Biochemist: What surface does this nanobody cover on its target, a DNA-binding GntR family transcriptional regulator from Kribbella?

Structural biologist: Mainly the arginine-rich strand at the start of the chain, the acidic turn after it, the returning strand and a nearby lysine-bearing loop. Every structure and outcome here is computed by a prediction model, and none is measured.

Biochemist: The target sequence is: MVRRRVMLIDDQAVELTDSYYPSKIASGTGLATAKKIRGGAVTLLAELGYEAGSVQEEISARPPTTDESAALDLADGEWVLILSRLIRTTAGEPLEMSIMTMTANGRRLRYQVSS

The starting binder is: QVQLQESGGGLVQAGGSLRLSCAASGNISIIYATGWYRQAPGKERELVASIGNDGNTLYADSVKGRFTISRDNAKNTVYLQMNSLKPEDTAVYYCAASLYGFDTTEPVSAKHFKYWGQGTQVTVSS

In silico complex, binder last:
Amino acid sequence: MVRRRVMLIDDQAVELTDSYYPSKIASGTGLATAKKIRGGAVTLLAELGYEAGSVQEEISARPPTTDESAALDLADGEWVLILSRLIRTTAGEPLEMSIMTMTANGRRLRYQVSS
Amino acid sequence: QVQLQESGGGLVQAGGSLRLSCAASGNISIIYATGWYRQAPGKERELVASIGNDGNTLYADSVKGRFTISRDNAKNTVYLQMNSLKPEDTAVYYCAASLYGFDTTEPVSAKHFKYWGQGTQVTVSS
């Protein structure tokens, strides 16, 4: 199952997000039919007993596709940042795969790592 | 290609109700949000309501509590139930579809919708 969303800031598209869920989880949790997901999909899944155990993220940059350029209203020569996030349960099973495609101008990805 | 067909418009007395329908056909799997916009003579199109595939709904402040958007996935049809109609609701109502769902509580401008129906006239007499 795929959830496909655009993030708007002041009515301007700044991010496209595709989120993928295993069919078993999608069918059993109401993600496909939920009117509103309070706290986001991960929070809903945790409330239903699917706890996140690990997160793997990959960041890349590339020129946009034609569809991405149109959706994000990109100028010629602008690139996109891509954040791929794979979340697994505590048992190691895939829970959510997200692909976030972002405007590169003015966008920062900030990580804080604790020791 | 996606085609959208509106129906259910017409003439109604103030205080009355109408139910608009938007039937989608073609490559409907690419639609992630459907909305209703309206345009009165001499005015710009404005969002009335939208509904995403995830069930998230948005309403213009002017219609909150009076209008309800809903979806019947078996019929690929989105409905706008309009209650307590006012003369100010008189407009051409357009169905529109987006390739993306919206994660916002604020009305979304028309530029984010790729496919449009031909419109249906709603006239509310006083």
């Amino acid at each position: 199952m795929v959830r496909r969303r655009v993030m708007l800031i002041d009515d301007q598209a700044v991010e496209l997000t595709d989120s993928y869920y295993p069919s078993k989880i999608a069918s059993g949790t109401g993600l496909a039919t939920a009117k509103k997901i309070r706290g986001g999909a991960v929070t809903l899944l945790a409330e239903l007993g699917y706890e996140a155990g690990s997160v793997q993220e990959e960041i890349s940059a590339r020129p946009p596709t034609t569809d991405e350029s149109a959706a994000l209203d990109l100028a010629d020569g602008e690139w996109v940042l891509i954040l791929s996030r794979l979340i697994r349960t505590t048992a190691g099973e895939p829970l959510e795969m997200s692909i976030m495609t972002m405007t590169a101008n003015g966008r920062r990805l900030r990580y804080q790592v604790s020791s | 290609q996606v085609q959208l067909q509106e129906s259910g418009g017409g003439l109604v007395q103030a205080g009355g109700s109408l139910r608009l329908s938007c039937a989608a056909s073609g490559n409907i799997s690419i639609i992630y949000a459907t909305g209703w916009y309206r345009q009165a003579p001499g005015k710009e199109r404005e969002l009335v309501a939208s509904i995403g595939n995830d069930g998230n709904t948005l309403y213009a402040d002017s219609v909150k509590g009076r209008f309800t958007i809903s979806r019947d996935n078996a019929k690929n049809t989105v409905y706008l139930q309009m209650n307590s109609l006012k003369p100010e609701d008189t407009a051409v109502y357009y169905c529109a579809a987006s390739l993306y769902g919206f994660d916002t509580t604020e009305p979304v401008s028309a530029k984010h919708f790729k496919y449009w129906g031909q419109g249906t006239q709603v006239t509310v007499s006083s």

Numbering runs sequentially along each chain, with no antibody scheme. In the first step, the binder gets phenylalanine in place of Tyr100 and isoleucine in place of Gly101, both in CDR3. What happens?

Structural biologist: Predicted affinity is lower, with no reliable pose. Tyr100 hydrogen-bonds to the target's Arg4 and lies against its Arg5, Val6 and Leu16, while Gly101 pairs backbones with its Arg4 and Val6. Losing the hydroxyl or crowding that pairing could be responsible.

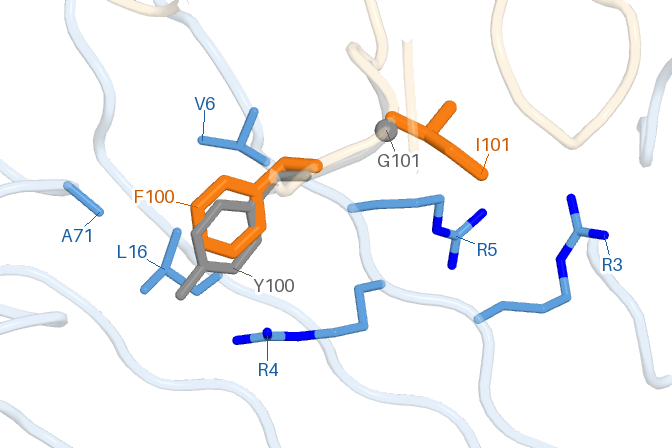
Phenylalanine at 100 and isoleucine at 101 near target Arg4, Val6 and Leu16, with old side chains gray, new ones orange and target residues blue. Each close-up shows one of several predicted models, with close polar atoms joined by dashes; the text counts only contacts that most of the models share.

Biochemist: What about proline in place of Gly55, phenylalanine in place of Leu99 and isoleucine in place of Lys111?

Structural biologist: Predicted affinity is far lower, and the placement is uncertain. Lys111 can no longer hydrogen-bond to the target's Gln12. The other two only graze the target to begin with, though proline might distort CDR2.

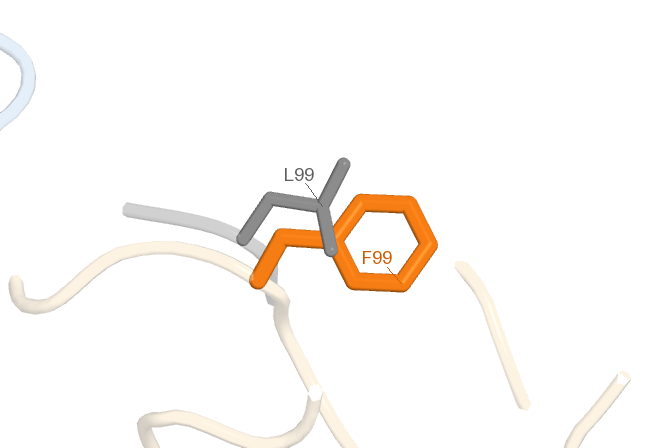
Phenylalanine in place of Leu99, with no target residue near enough to draw.

Biochemist: And arginine in place of Tyr100?

Structural biologist: Predicted affinity is higher, making this the best design so far. Arginine keeps tyrosine's packing, hydrogen-bonds to the backbone of the target's Arg5 and forms a salt bridge with its Asp18. That apparently outweighs the lost hydrogen bond to target Arg4 and the like charge there. The binder's Tyr32 also gains a bond to the backbone of target Val2.

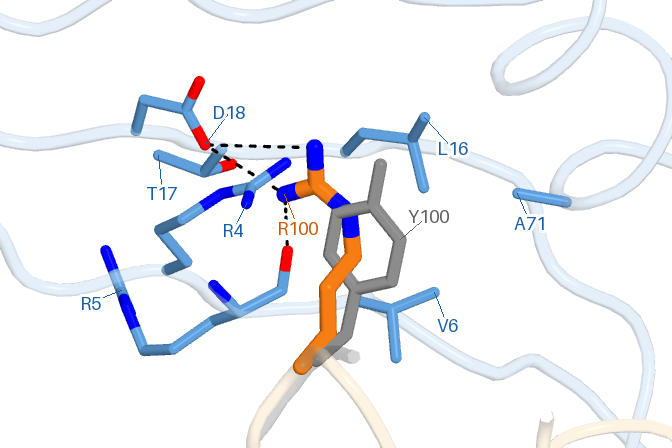
Arginine in place of Tyr100, among target Arg4, Arg5, Leu16 and Asp18.

Biochemist: Building on that, arginine in place of Tyr32, leucine in place of Asp54 and tyrosine in place of Asp103?

Structural biologist: Predicted affinity falls sharply, and no dependable pose emerges. Tyr32, in CDR1, rests on the target's Arg4, and Asp103 forms a salt bridge with its Lys36. Adding a positive charge and removing two negative ones probably suits this basic surface poorly.

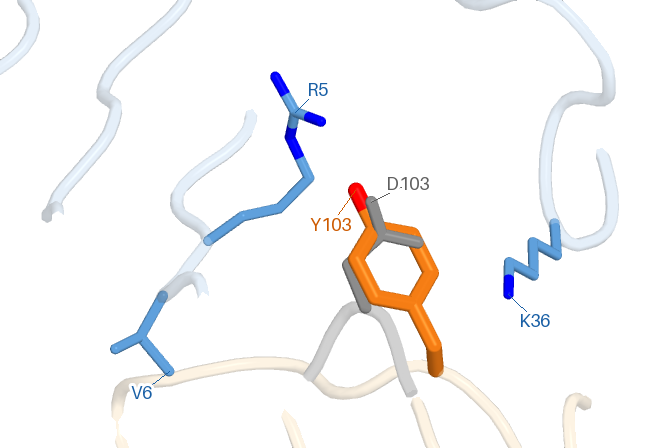
Tyrosine in place of Asp103, laid onto the earlier pose near target Arg5, Val6 and Lys36.

Biochemist: Glutamate in place of Asp103, threonine in place of Ser109 and proline in place of Lys111?

Structural biologist: Much lower predicted affinity, without a trustworthy pose. Ser109 hydrogen-bonds to the target's Asp11 through both backbone and side chain. Branching there, a longer acid at 103 or proline's rigidity could each disturb CDR3.

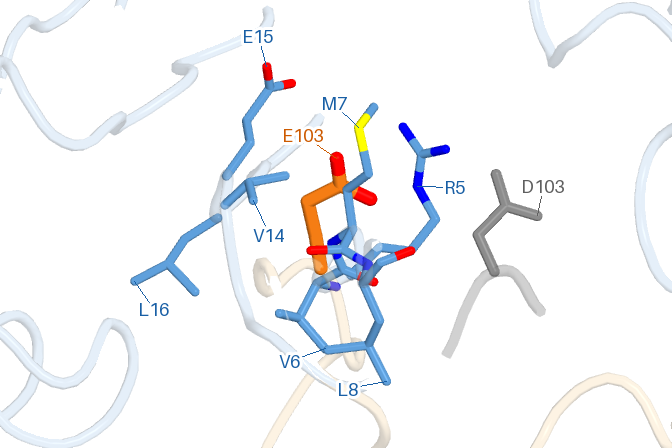
Glutamate in place of Asp103, laid onto the earlier pose near target Arg5, Met7 and Leu8.

Biochemist: Aspartate in place of Asn53 and glutamate in place of Leu99?

Structural biologist: Predicted affinity rises, and both edits carry forward. Leu99 only brushes the target's Arg4, whereas glutamate forms a salt bridge with it. Asp53 makes faint contact where asparagine has no steady partner, and neighboring Asp54 gains a salt bridge with target Arg5 and a backbone bond with target Ile37. Complementary charge is the likely benefit, though neither edit is isolated.

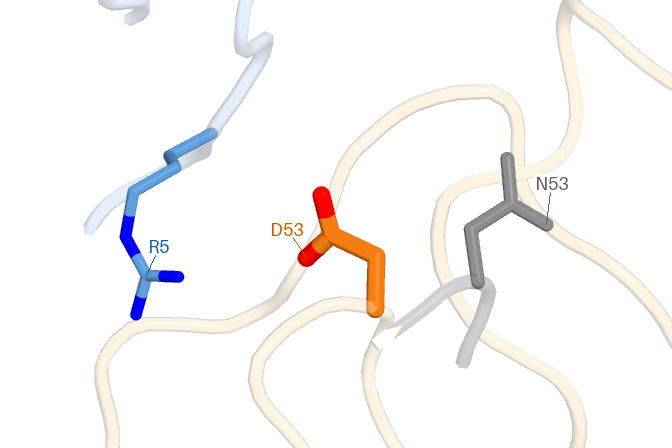
Aspartate in place of Asn53, near target Arg5.

Biochemist: Leucine in place of Val108?

Structural biologist: Predicted affinity is far lower. Valine sits against the target's Leu8, while leucine makes only glancing contact, and the binder's Arg100 loses a bond to the backbone of target Thr17. The shorter side chain seems to fit better.

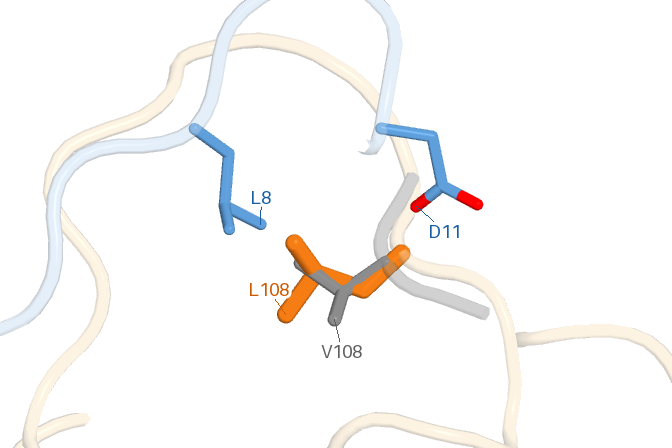
Leucine in place of Val108, beside target Leu8 and Asp11.

Biochemist: Isoleucine in place of Arg100?

Structural biologist: It lowers predicted affinity greatly and leaves the pose unresolved. Isoleucine can supply neither the salt bridge to the target's Asp18 nor side-chain hydrogen bonds to its backbone, so hydrophobic bulk alone appears insufficient.

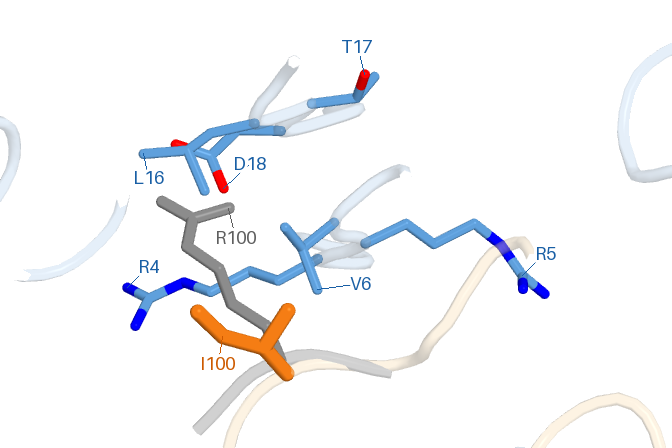
Isoleucine in place of Arg100, near target Arg5, Thr17 and Asp18.

Biochemist: Threonine in place of Ile28, together with leucine in place of Val108?

Structural biologist: Predicted affinity is lower than for the best design so far. Neither residue at 28 has a steady contact, and this time leucine does pack against the target's Leu8. The contacts don't explain the loss, but both variants with Leu108 fall behind.

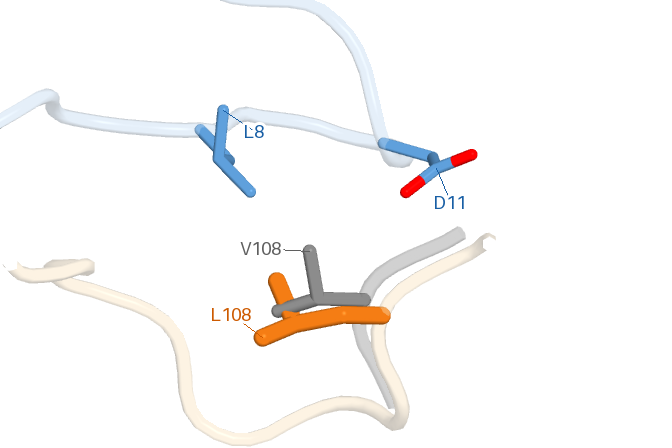
Leucine in place of Val108 in the double variant, beside target Leu8 and Asp11.

Biochemist: Isoleucine in place of Phe102, threonine in place of Ser109 and serine in place of His112?

Structural biologist: Predicted affinity drops steeply, with no convincing pose. Phe102 covers the target's Val6 and Leu8, His112 touches its Leu8, and both Ser109 and His112 hydrogen-bond to its Asp11. Altering those two bonding partners together may be the trouble.

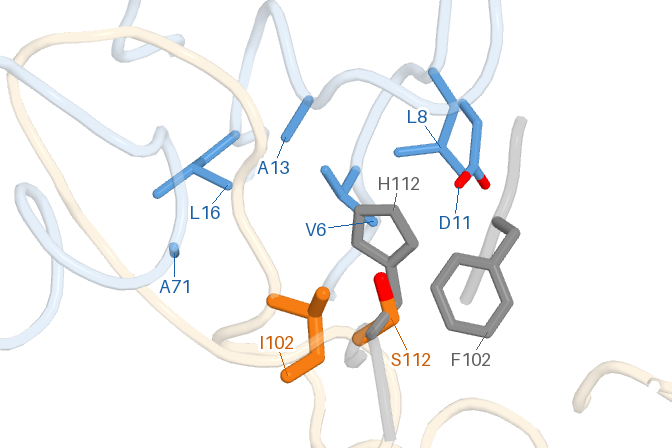
Serine at 112 and isoleucine at 102, laid onto the earlier pose near target Val6, Leu8 and Asp11.

Biochemist: Just tyrosine in place of His112?

Structural biologist: That gives far lower predicted affinity and no settled pose. Histidine bonds to both the backbone and side chain of the target's Asp11. Tyrosine's larger ring presumably cannot reproduce that geometry.

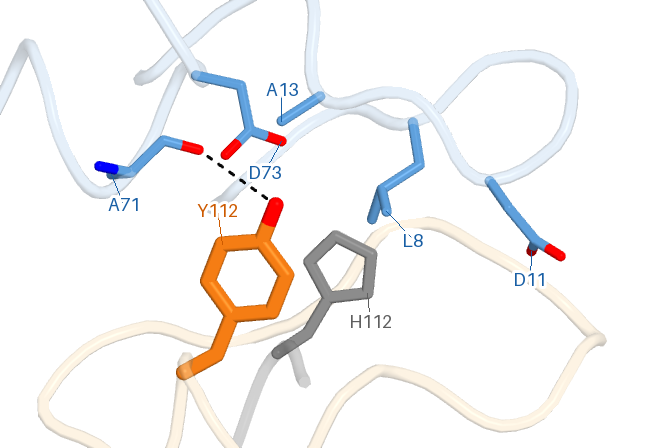
Tyrosine in place of His112, near target Leu8, Asp11 and Ala13.

Biochemist: Tyrosine in place of Phe102 and histidine in place of Ser109?

Structural biologist: Predicted affinity is much lower, and the model cannot place the binder reliably. One edit brings a hydroxyl to the target's hydrophobic Val6 and Leu8, and the other puts a ring where serine bonds to its Asp11. Either could interfere.

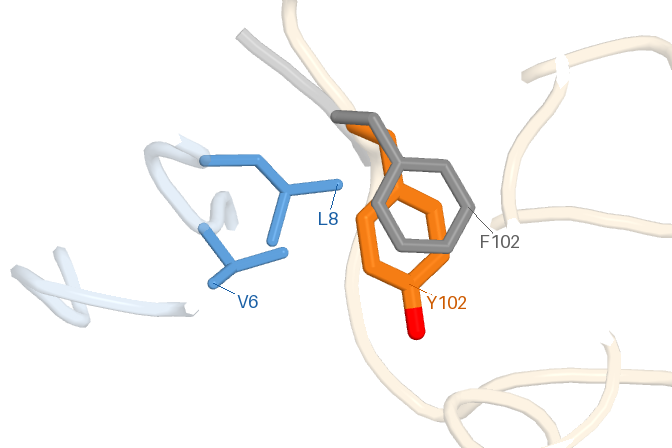
Tyrosine in place of Phe102, near target Val6 and Leu8.

Biochemist: Asparagine in place of Gly101, isoleucine in place of Phe102 and glycine in place of Glu106?

Structural biologist: Predicted affinity is higher, so all three join the best design so far. Asn101 keeps the backbone pairing and adds packing against the target's Arg5. Ile102 retains only the contact with target Leu8, whose backbone gains a bond from the binder's Thr104. Gly106 removes an acid near target Asp10, plausibly easing repulsion. The credit can't be divided, but position 101 evidently accepts a side chain and 102 needs no ring.

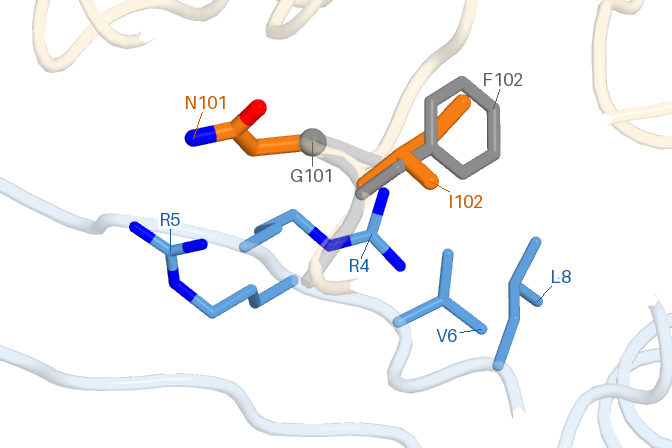
Asparagine at 101 and isoleucine at 102, along target Arg4, Arg5, Val6 and Leu8.

Biochemist: From there, aspartate in place of Glu99, aspartate in place of Arg100 and tyrosine in place of His112?

Structural biologist: Predicted affinity is far lower, with the pose in doubt. Glu99, whose backbone now bonds to the target's Arg4, is shortened, and position 100 would offer an acid to target Asp18. Tyr112 is already costly alone, so the aspartates' share is unknown.

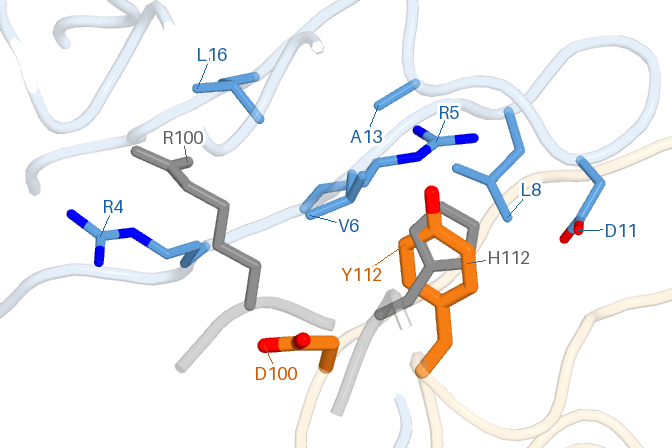
Aspartate at 100 and tyrosine at 112, near target Arg4, Leu8, Asp11 and Leu16.

Biochemist: Methionine in place of Tyr32 and arginine in place of Ser109?

Structural biologist: Predicted affinity goes down. Methionine still touches the target's Arg3 but loses tyrosine's contacts with its Val2 and Arg4. Arg109 forms a salt bridge with target Asp11, yet the binder's His112 stops packing there and Glu99 loses its backbone bond. The losses seem to outweigh the gains.

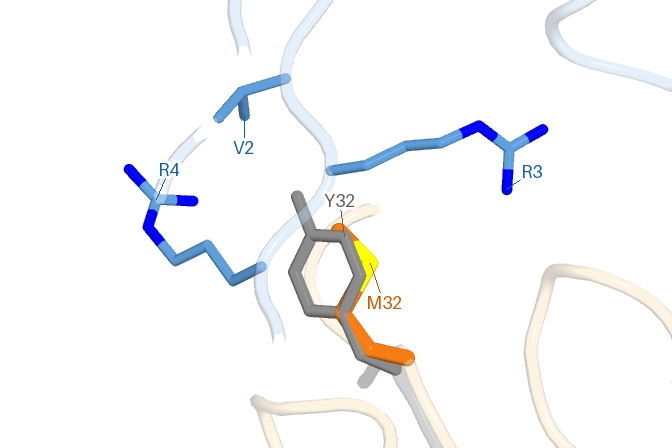
Methionine in place of Tyr32, beside target Val2, Arg3 and Arg4.

Biochemist: Valine in place of Gly55, serine in place of Asn56 and asparagine in place of Pro107?

Structural biologist: Predicted affinity is about the same, so the edits aren't kept. Val55 adds packing on the target's Ala34 and Lys35, position 56 stays out of steady contact, and Asn107 loosens proline's contact with target Asp11. The binder's Asp53 also loses a salt bridge with target Arg3, and two bonds to the target's backbone go. These changes may cancel.

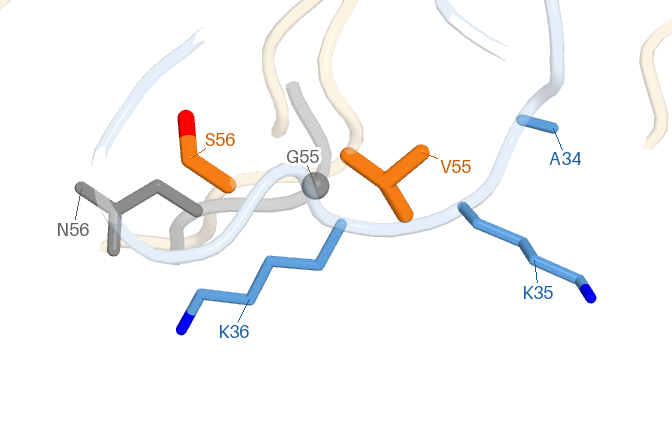
Valine at 55 and serine at 56, near target Ala34, Lys35 and Lys36.

Biochemist: Arginine in place of Asp103, isoleucine in place of Thr104 and asparagine in place of Pro107?

Structural biologist: Predicted affinity is far lower, despite new backbone bonds from the binder's Thr105 and Asn107. Position 103 still pairs with the target's Val6 and Leu8, but now brings a positive charge beside its Arg5. Ile104 loses threonine's bond to the backbone of target Leu8. Both are plausible costs.

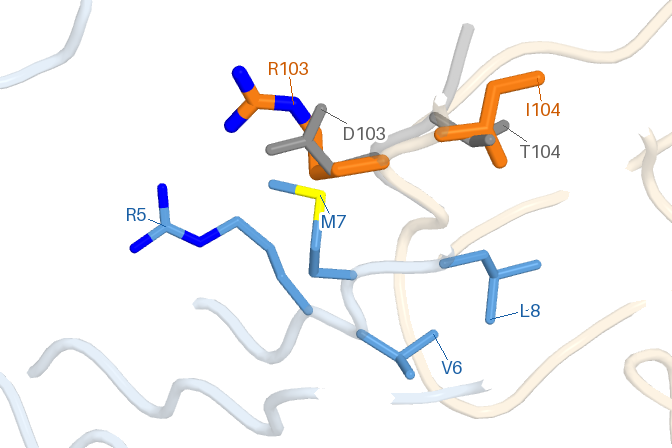
Arginine at 103 and isoleucine at 104, along target Arg5, Val6, Met7 and Leu8.

Biochemist: Leucine in place of Arg100, glutamate in place of Asp103 and alanine in place of Pro107?

Structural biologist: The result is lower predicted affinity. Leucine keeps some packing but loses the target's Leu16, the bonds to its backbone and the salt bridge with its Asp18. Ala107 hardly reaches target Asp11. Glu103 gains a salt bridge with target Arg5, apparently too little to compensate.

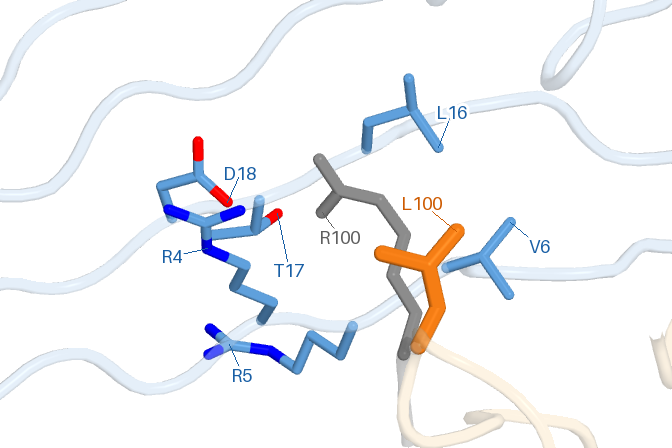
Leucine in place of Arg100, near target Arg4, Arg5, Leu16 and Asp18.

Biochemist: Which design is best overall?

Structural biologist: The one with Asp53, Glu99, Arg100, Asn101, Ile102 and Gly106. Its modelled interface is confident, and its predicted affinity is far higher than at the start.

Its sequence is: QVQLQESGGGLVQAGGSLRLSCAASGNISIIYATGWYRQAPGKERELVASIGDDGNTLYADSVKGRFTISRDNAKNTVYLQMNSLKPEDTAVYYCAASERNIDTTGPVSAKHFKYWGQGTQVTVSS

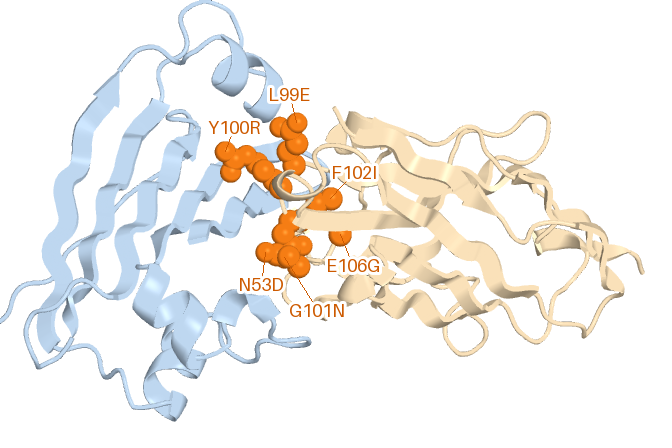
The final complex, target pale blue and binder pale orange, with side chains that differ from the start as orange spheres.

Biochemist: So what does this target want from a binder?

Structural biologist: The predictions favor a CDR3 that pairs backbones with the target's first strand through positions 101 and 103. Edits made alone support three side chains: arginine at 100, reaching target Asp18; compact valine at 108, against target Leu8; and histidine at 112, bonding to target Asp11.

Grouped edits more tentatively favor acids at 53, 54, 99 and 103 near the target's basic residues, tyrosine at 32 over its Arg3 and Arg4, and serine at 109 for its Asp11. Around target Leu8, they favor a hydrophobic residue at 102 and threonine at 104. The predictions argue against purely hydrophobic residues at 100, larger ones at 108, 109 or 112, and probably against a positive charge at 103 or an acid facing target Asp10.